The target was a bacterial guanine deaminase.

Target sequence: MIVLGGEIIGEGWNRVIATRDPTAHGEMVAVRDACRRIGNNGLQGCVLYTSGQPCPMCLGAIYWARIERVFYGFGTRDAAGIGFDDHFIYEQLARPAEQRAIPEIPLLRAEALEILEAFAADPGRVRY

Starting binder sequence: SKEELYKKYREKVEEALKASVKEAKSSSGISSEEAVEAVIENPSEEVQEAILEFFKAEIELDF

Predicted complex (target, then binder):
């Protein structure tokens, strides 16, 4: 659950199977719910309470949302003791990109960079 | 249902937080923002118990 100023502004639980969405973890559902309720894409000053330490995907979402603090019960190491994937994903992210199990291959870098540089030069562009 | 239990204990956490913030404000004369920060950093036994019940309800809903 997501809290601002002692009040709950977002909630959710795992809906991966129910929605056929591998990203629908409880934290993801709660972040999306909170953003909809406040009408914003940021959760500055918010605190997240969750029973398990966030997986790498959910932690990334927490950083993008600008959540100030996360409180969790059991850790990723505790979850690894019962045999699950969060630890593996954290290990992969800690490796250099070229050593990861899923190949990450550059394609059309010069062409893509030219487009990016043109966008960055536009003073009217939307800033995130 | 498990969803109703989750919502019940979520509401209990909110009630405990609000009560703790109110007491911190009245006993110390600090701002609302300072009271919220103090409660978050040093939760009372009542707040901790509410959070633990919420964690249990969330785990049961996830598994």
């Amino acid at each position: 659950m997501i809290v601002l100023g002692g009040e709950i502004i977002g909630e959710g639980w795992n809906r991966v199977i129910a929605t056929r969405d591998p990203t629908a973890h409880g934290e993801m559902v709660a972040v999306r719910d909170a953003c909809r309720r406040i009408g914003n894409n940021g959760l500055q000053g918010c605190v997240l309470y969750t029973s398990g330490q966030p997986c790498p995907m959910c932690l990334g979402a927490i950083y993008w949302a600008r959540i100030e603090r996360v409180f969790y019960g059991f850790g990723t190491r505790d979850a690894a003791g019962i045999g699950f994937d969060d630890h593996f994903i954290y290990e992969q992210l800690a490796r250099p990109a070229e050593q990861r199990a899923i190949p990450e291959i550059p394609l059309l870098r010069a062409e893509a960079l030219e487009i990016l540089e043109a966008f960055a030069a536009d003073p009217g562009r939307v800033r995130y | 249902s498990k969803e109703e239990l989750y919502k019940k204990y979520r509401e209990k956490v909110e009630e405990a937080l609000k009560a703790s913030v109110k007491e911190a404000k009245s006993s110390s004369g600090i701002s609302s923002e300072e009271a919220v920060e103090a409660v978050i950093e040093n939760p009372s036994e009542e707040v901790q118990e509410a959070i633990l019940e919420f964690f249990k309800a969330e785990i049961e809903l996830d598994f």

All structures and binding outcomes described here were computed, and none was measured.

The first mutant changed binder Val36 to Ile, and predicted binding stayed about the same. Both side chains, in helix 2, rested against target Gly5, so the extra methyl group found no new partner. The starting design remained the running best.

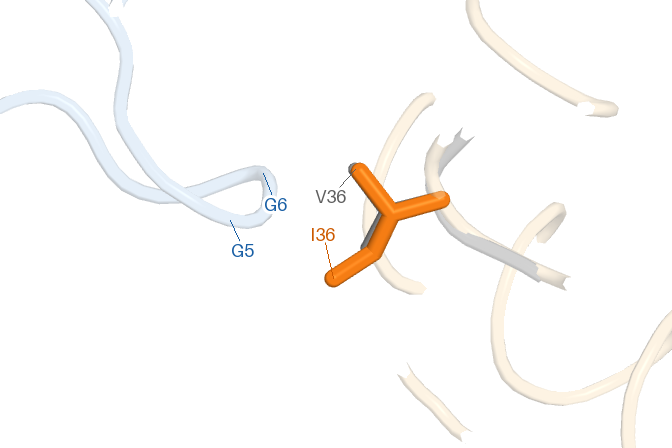
Binder Val36 to Ile near target Gly5 and Gly6, with the old side chain gray, the new one orange and target residues blue. Dashes in these pictures mark polar contacts in a single prediction; the description keeps to bonds found in a majority of the models.

Swapping Lys7 to Glu in binder helix 1 left the expected affinity essentially unchanged, and Lys7 stayed. The lysine had leaned on target Trp13, whereas the glutamate made no lasting contact, and binder Arg10 also lost touch with target Met1. Neither contact appeared essential in this design.

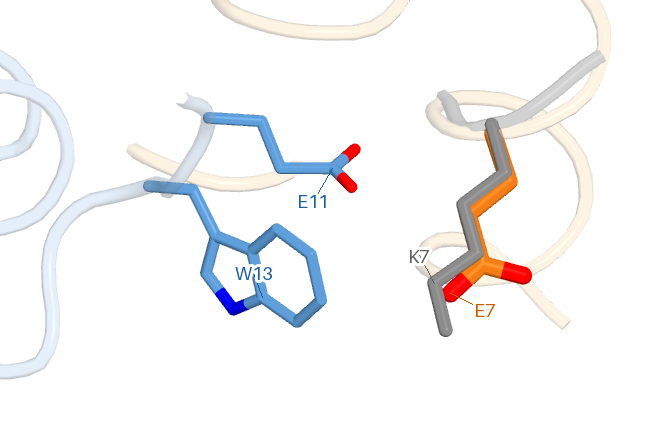
Binder Lys7 to Glu, beside target Glu11 and Trp13.

The charge reversal Glu37 to Lys, in binder helix 2, produced no clear predicted gain or loss and was not kept. Glu37 had formed a salt bridge with target Arg69 while lying near the like charge of target Glu68. Lysine engaged neither steadily, so the loss of an attraction may have been balanced by relief from a repulsion.

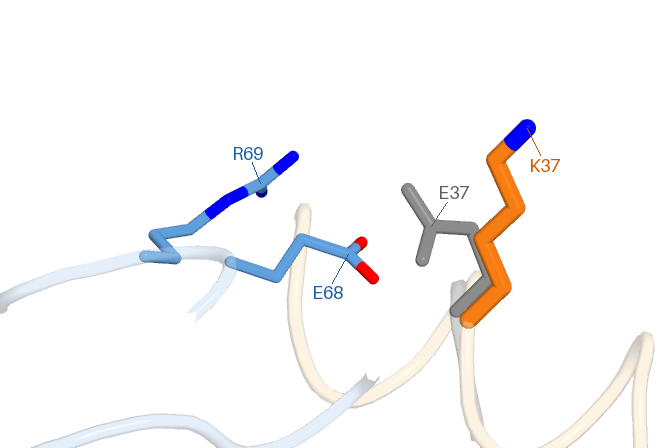
Binder Glu37 to Lys, with target Glu68 and Arg69.

With Tyr6 to Met in binder helix 1, the modelled interaction was about as strong as before. Methionine gave up the tyrosine's hydrogen bond to the backbone of target Gly12 but still lay against target Trp13. Binder Lys2 also reached that tryptophan, perhaps compensating. The running best kept Tyr6.

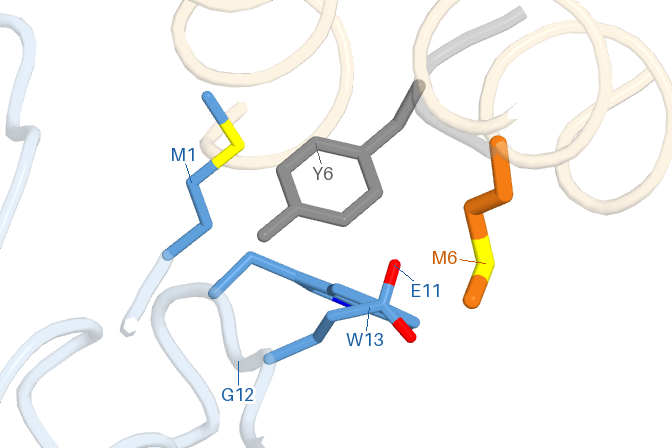
Binder Tyr6 to Met, among target Met1, Glu11, Gly12 and Trp13.

A mutant combining binder Tyr6 to Glu, Lys7 to Val, Glu14 to Leu and Phe55 to His was predicted to bind far more weakly and was discarded. It could not be placed reliably on the target. In the running best, the affected helix 1 residues had contacted target Glu7, Ile8, Gly12 and Trp13, while Phe55 in helix 3 had covered target Tyr49, Thr50, Ser51, Tyr72 and Gly73. Disturbing both areas probably removed too much support, although no single swap could be blamed.

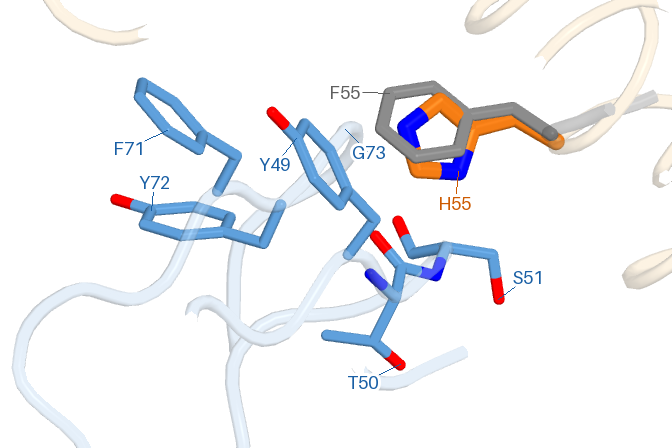
Binder Phe55 to His, with target Tyr49, Thr50, Ser51, Phe71, Tyr72 and Gly73.

Changing Ile40 to Asp in binder helix 2 was predicted to boost binding. Isoleucine had sat against target Val47, Arg69 and Phe71. Aspartate kept the Val47 contact and formed a hydrogen bond to Arg69 through its own backbone. In helix 1, binder Leu17 gained contacts with target Val3 and Tyr49, and binder Lys18 with target Gly6, suggesting that the smaller residue let the binder settle differently. This mutant became the running best.

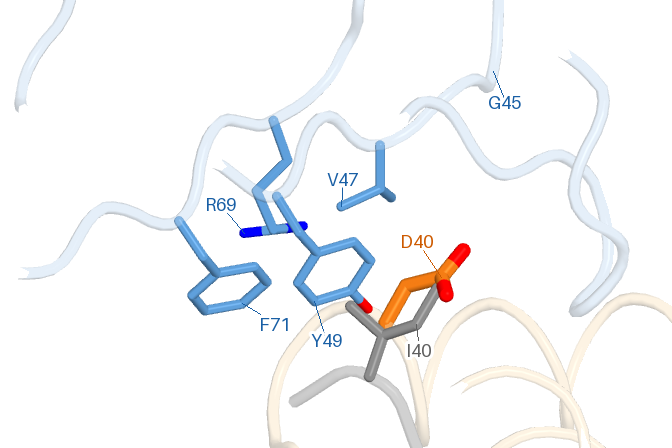
Binder Ile40 to Asp, near target Val47, Tyr49, Arg69 and Phe71.

Binder Val39 to Ala gave a predicted loss against the new running best and was dropped. Neither residue at this helix 2 position held a steady contact with the target. Yet binder Leu17 traded target Tyr49 for Gly6, binder Arg10 and Lys18 lost target Met1 and Gly6 respectively, and binder Glu14 approached the like charge of target Glu7. Valine may have supported the interface indirectly, by bracing the binder's helices.

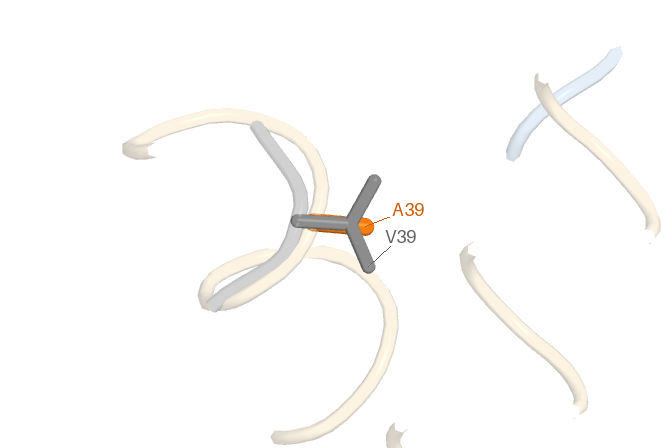
Binder Val39 to Ala, with no target residue close enough to be drawn.

Expected affinity hardly moved with Glu3 to Met in binder helix 1, so Glu3 was retained. Either side chain lay against target Trp13, which suggested that this contact did not depend on a negative charge.

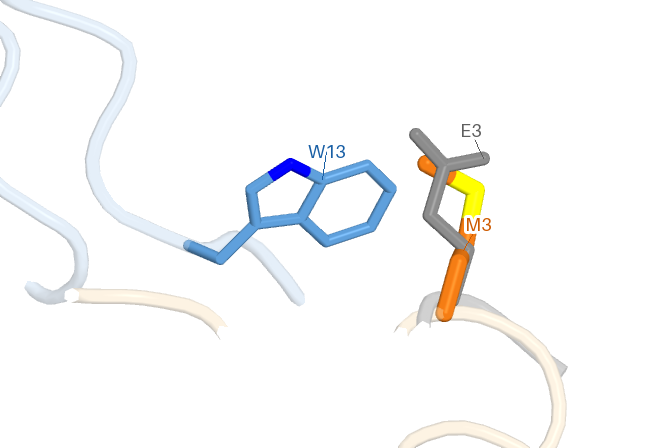
Binder Glu3 to Met, beside target Trp13.

Together, the binder swaps Asp40 to Glu, Phe55 to Thr, Leu61 to Tyr and Phe63 to Thr caused a large predicted loss and were rejected. No dependable bound arrangement emerged. Previously, binder Asp40 had met target Val47 and Arg69, Phe55 the target surface around Ser51 and Tyr72, Leu61 target Trp13, and Phe63 target Phe74 and Phe84. Small polar threonines would cover much less surface than phenyl rings, but their effect could not be separated from that of the other swaps.

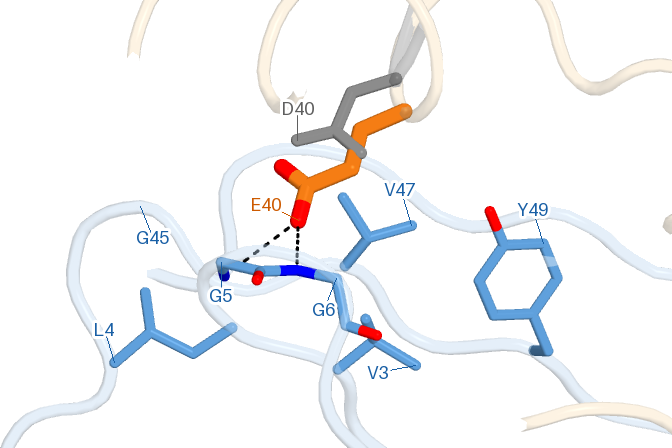
Binder Asp40 to Glu, with target Val3, Gly5, Val47 and Tyr49 among the residues drawn.

Phe63 to Leu, at the binder's C-terminal tip, made no appreciable difference to predicted binding. Leucine kept the contact with target Phe84 but not that with target Phe74, so a smaller hydrophobic group seemed adequate here. Phe63 stayed in the running best.

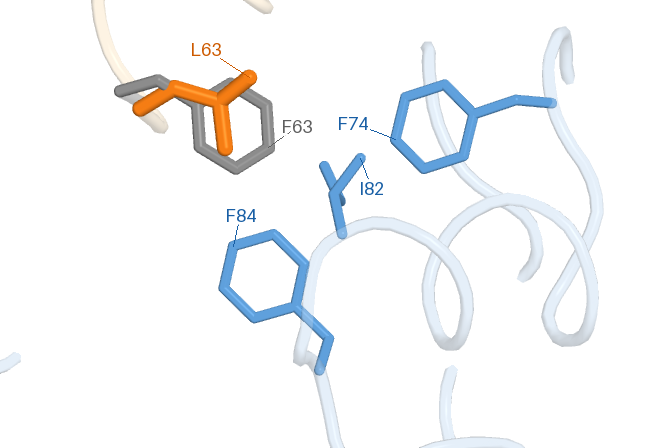
Binder Phe63 to Leu, near target Phe74, Ile82 and Phe84.

Trimming Arg10 to Ala in binder helix 1 made the modelled interaction far stronger. Arginine had contacted target Met1, Ile8 and Glu11, forming a salt bridge with the glutamate, but had also been close to the positive charge of target Arg37. Alanine only grazed Met1, Ile8 and Glu11, while binder Tyr6 now nestled against target Gly12 and binder Leu17 against target Gly6. Relief from crowding or repulsion plausibly outweighed the lost salt bridge. Ala10 joined Asp40 in the running best.

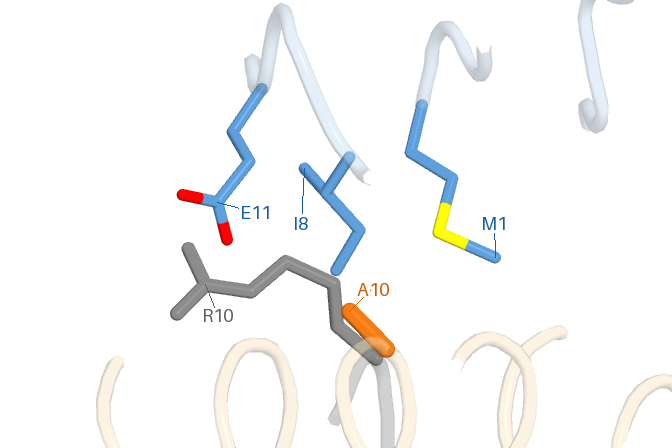
Binder Arg10 to Ala, facing target Met1, Ile8 and Glu11.

Binder Tyr6 to Phe was expected to reduce affinity and was not adopted. Without its hydroxyl, the ring still met target Trp13 but lost the hydrogen bond to the target Gly12 backbone and its fit against Glu11 and Gly12. The hydroxyl therefore seemed useful in this design. Methionine had lacked it without penalty, but that flexible side chain was tried while binder Arg10 was present and the helix may have sat differently.

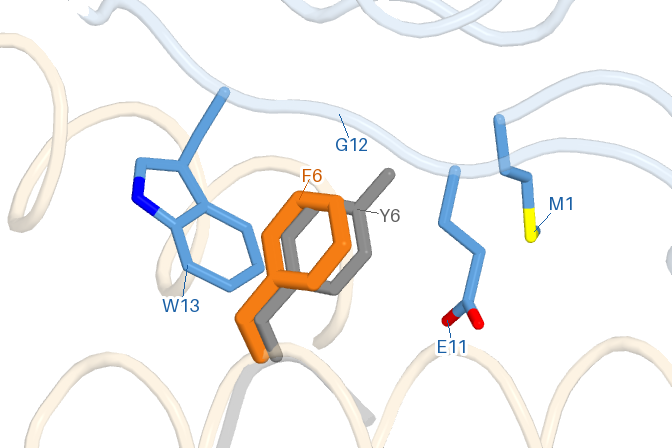
Binder Tyr6 to Phe, with target Met1, Glu11, Gly12 and Trp13.

The swap Val21 to Ile in binder helix 1 was predicted to be neutral, leaving the running best unchanged. Valine had no persistent target contact, and isoleucine merely brushed target Gly5 and Gly6. Elsewhere, binder Phe63 parted from target Ile82 without evident cost.

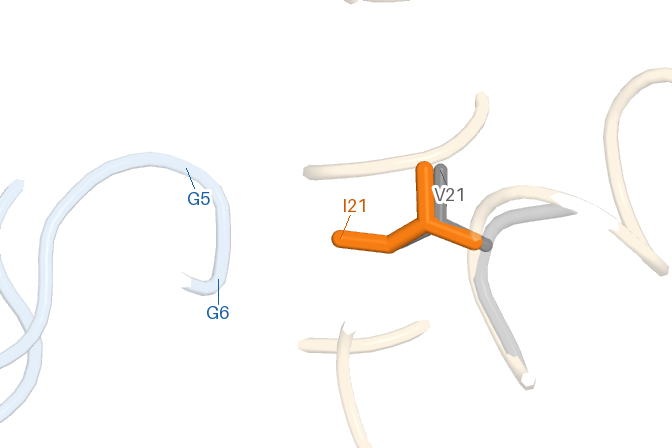
Binder Val21 to Ile, near target Gly5 and Gly6.

Combining binder Leu17 to Tyr, Glu58 to Arg, Leu61 to Phe and Phe63 to Leu was predicted to diminish binding greatly, and the mutant was set aside. Its position on the target was uncertain. Leu17 had fitted against target Val3, Gly6 and Tyr49, and Glu58 in helix 3 had hydrogen-bonded to the side chain and backbone of target Ser51. Tyrosine might have crowded the first site, and an arginine side chain could not accept hydrogen bonds as glutamate did. Only Phe63 to Leu had been tried alone, so the cause remained open.

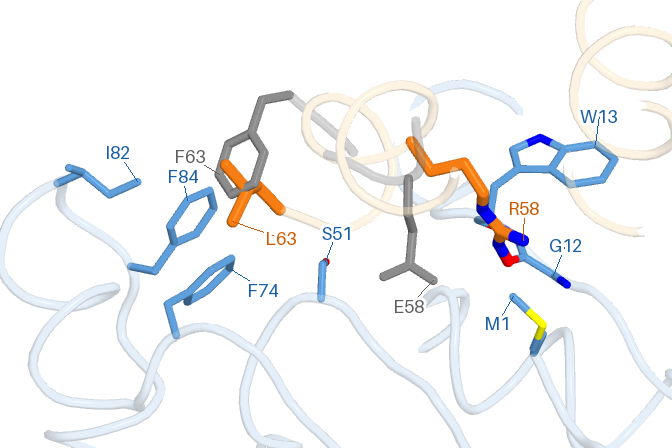
Binder Glu58 to Arg and Phe63 to Leu, with target Trp13, Ser51, Phe74, Ile82 and Phe84.

Binder Val36 to Ile, now made alongside Ala10 and Asp40, again left predicted affinity level and was not retained. The contact with target Gly5 persisted, and a new salt bridge between binder Lys7 and target Glu11 brought no clear benefit.

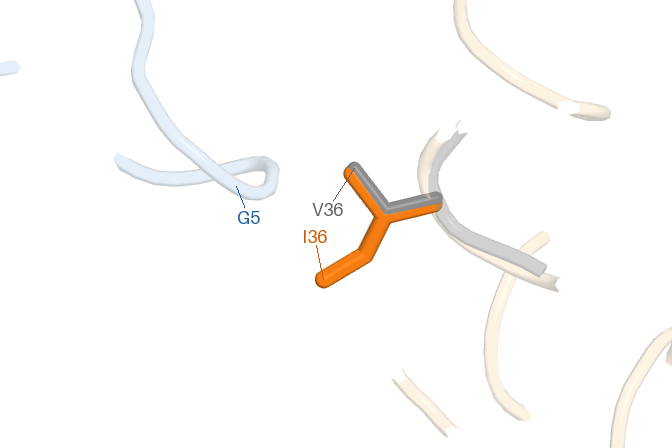
Binder Val36 to Ile, beside target Gly5.

When binder Glu11 to Tyr, Glu41 to Val, Glu58 to Gln and Asp62 to Met were made together, the modelled interaction got weaker. The tyrosine gained a fuller contact with target Ile8, and the methionine reached target Phe84. However, Val41 could not keep the salt bridge to target Arg69, Gln58 hydrogen-bonded only to the backbone of target Ser51, and Met62 lacked the hydrogen bond to the backbone of target Asn14. Binder Phe63 also left target Phe74 and Ile82. The new contacts apparently did not repay these losses, and none of the swaps was kept.

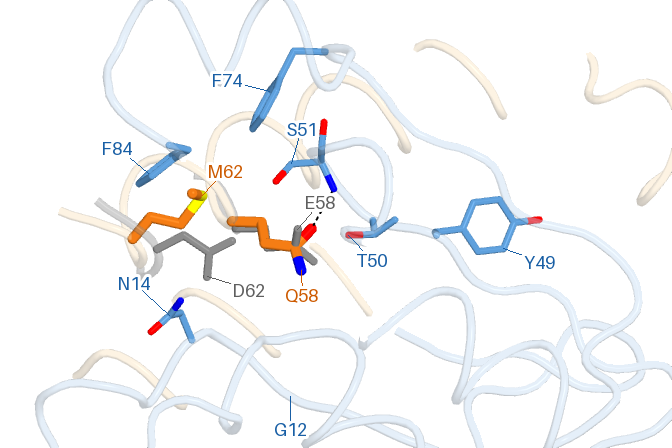
Binder Glu58 to Gln and Asp62 to Met, near target Asn14, Ser51, Phe74 and Phe84.

Enlarging Leu17 to Trp in binder helix 1 led to a large predicted loss. Tryptophan touched target Gly6 but missed target Val3 and Tyr49, which leucine had reached. Binder Lys18, Val36 and Asp40 also lost their close fit with target Glu7, Gly5 and Val47 respectively. The bulky indole probably wedged the surfaces apart, and a new salt bridge from binder Asp40 to target Arg69 did not make up for it. Leu17 stayed.

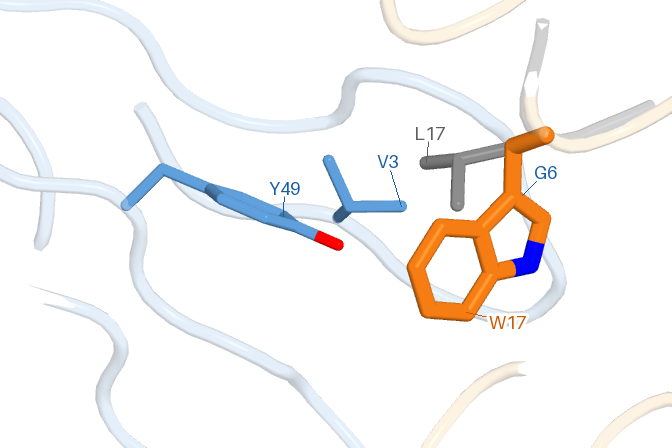
Binder Leu17 to Trp, with target Val3, Gly6 and Tyr49.

The binder mutant Tyr6 to Ser was predicted to bind far more weakly and was discarded. Serine held none of the tyrosine's contacts with target Glu11, Gly12 and Trp13, and binder Asp62 lost its hydrogen bond to target Asn14. A hydroxyl on so short a side chain was apparently no substitute. Methionine and phenylalanine, which had fared less badly, both still reached Trp13.

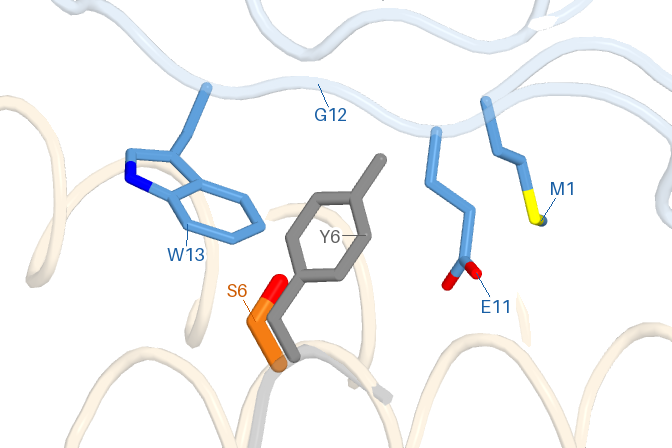
Binder Tyr6 to Ser, with target Met1, Glu11, Gly12 and Trp13.

A mutant carrying binder Tyr9 to Gln, Glu14 to Arg, Val21 to Ile and Leu61 to Phe was expected to enhance affinity and became the running best. In helix 1, Arg14 gave up a hydrogen bond to the backbone of target Ile8 but stayed against that residue and formed a salt bridge with target Glu7. In helix 3, Phe61 kept target Trp13 and added target Asn14. Position 9 made no steady target contact before or after, and Ile21, neutral on its own, only skimmed target Gly5 and Gly6. Elsewhere, binder Lys7 paired with target Glu11 and binder Ala10 closed on target Met1, while binder Ile59 lost target Ser51. Better charge matching and a broader ring were plausible contributors, but neither was isolated.

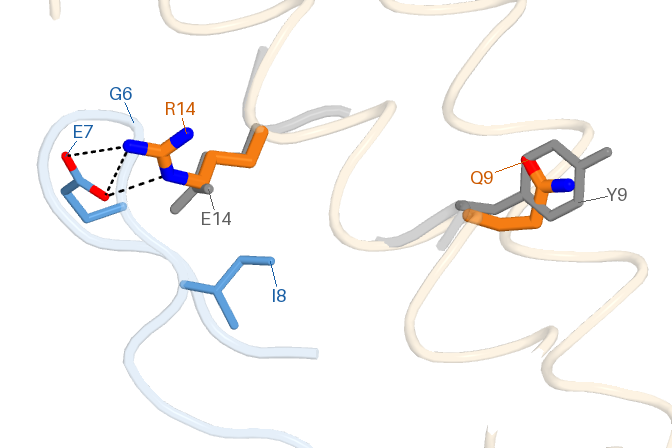
Binder Glu14 to Arg and Tyr9 to Gln, with target Gly6, Glu7 and Ile8.

That mutant was the best overall and was predicted to bind far more tightly than the starting design. It carried Tyr9 to Gln, Arg10 to Ala, Glu14 to Arg, Val21 to Ile, Ile40 to Asp and Leu61 to Phe.

Final binder sequence: SKEELYKKQAEKVREALKASIKEAKSSSGISSEEAVEAVDENPSEEVQEAILEFFKAEIEFDF

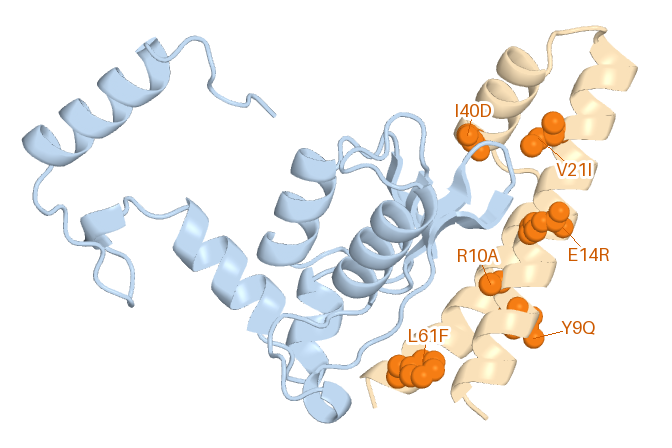
The final complex, with the target pale blue, the binder pale orange and side chains that differ from the start shown as orange spheres.

The predictions favored a binder whose helix 1 fitted closely along the target's N-terminal residues. That meant tyrosine at binder position 6 to reach target Trp13 and the Gly12 backbone, a small uncharged residue at 10 facing target Met1, and leucine at 17 against target Val3, Gly6 and Tyr49. In helix 2, they favored aspartate over isoleucine at 40, beside target Val47, and valine over alanine at 39. Arginine at 14, opposite target Glu7, and phenylalanine at 61, against target Trp13 and Asn14, were supported only as part of a group.

In helix 3, the best design kept aromatic Phe54 and Phe55 around target Tyr49 and the hydrogen-bonding Glu58 at target Ser51, with a hydrophobic residue at 63 reaching target Phe84. Binder positions 55 and 58 were changed only in combinations, and 54 not at all, so their requirements were less certain. The swaps tried singly at binder positions 3, 7, 21, 36 and 37 mattered little. Above all, the predictions argued against a short side chain at binder position 6, a long positive one at 10 and a bulky ring at 17.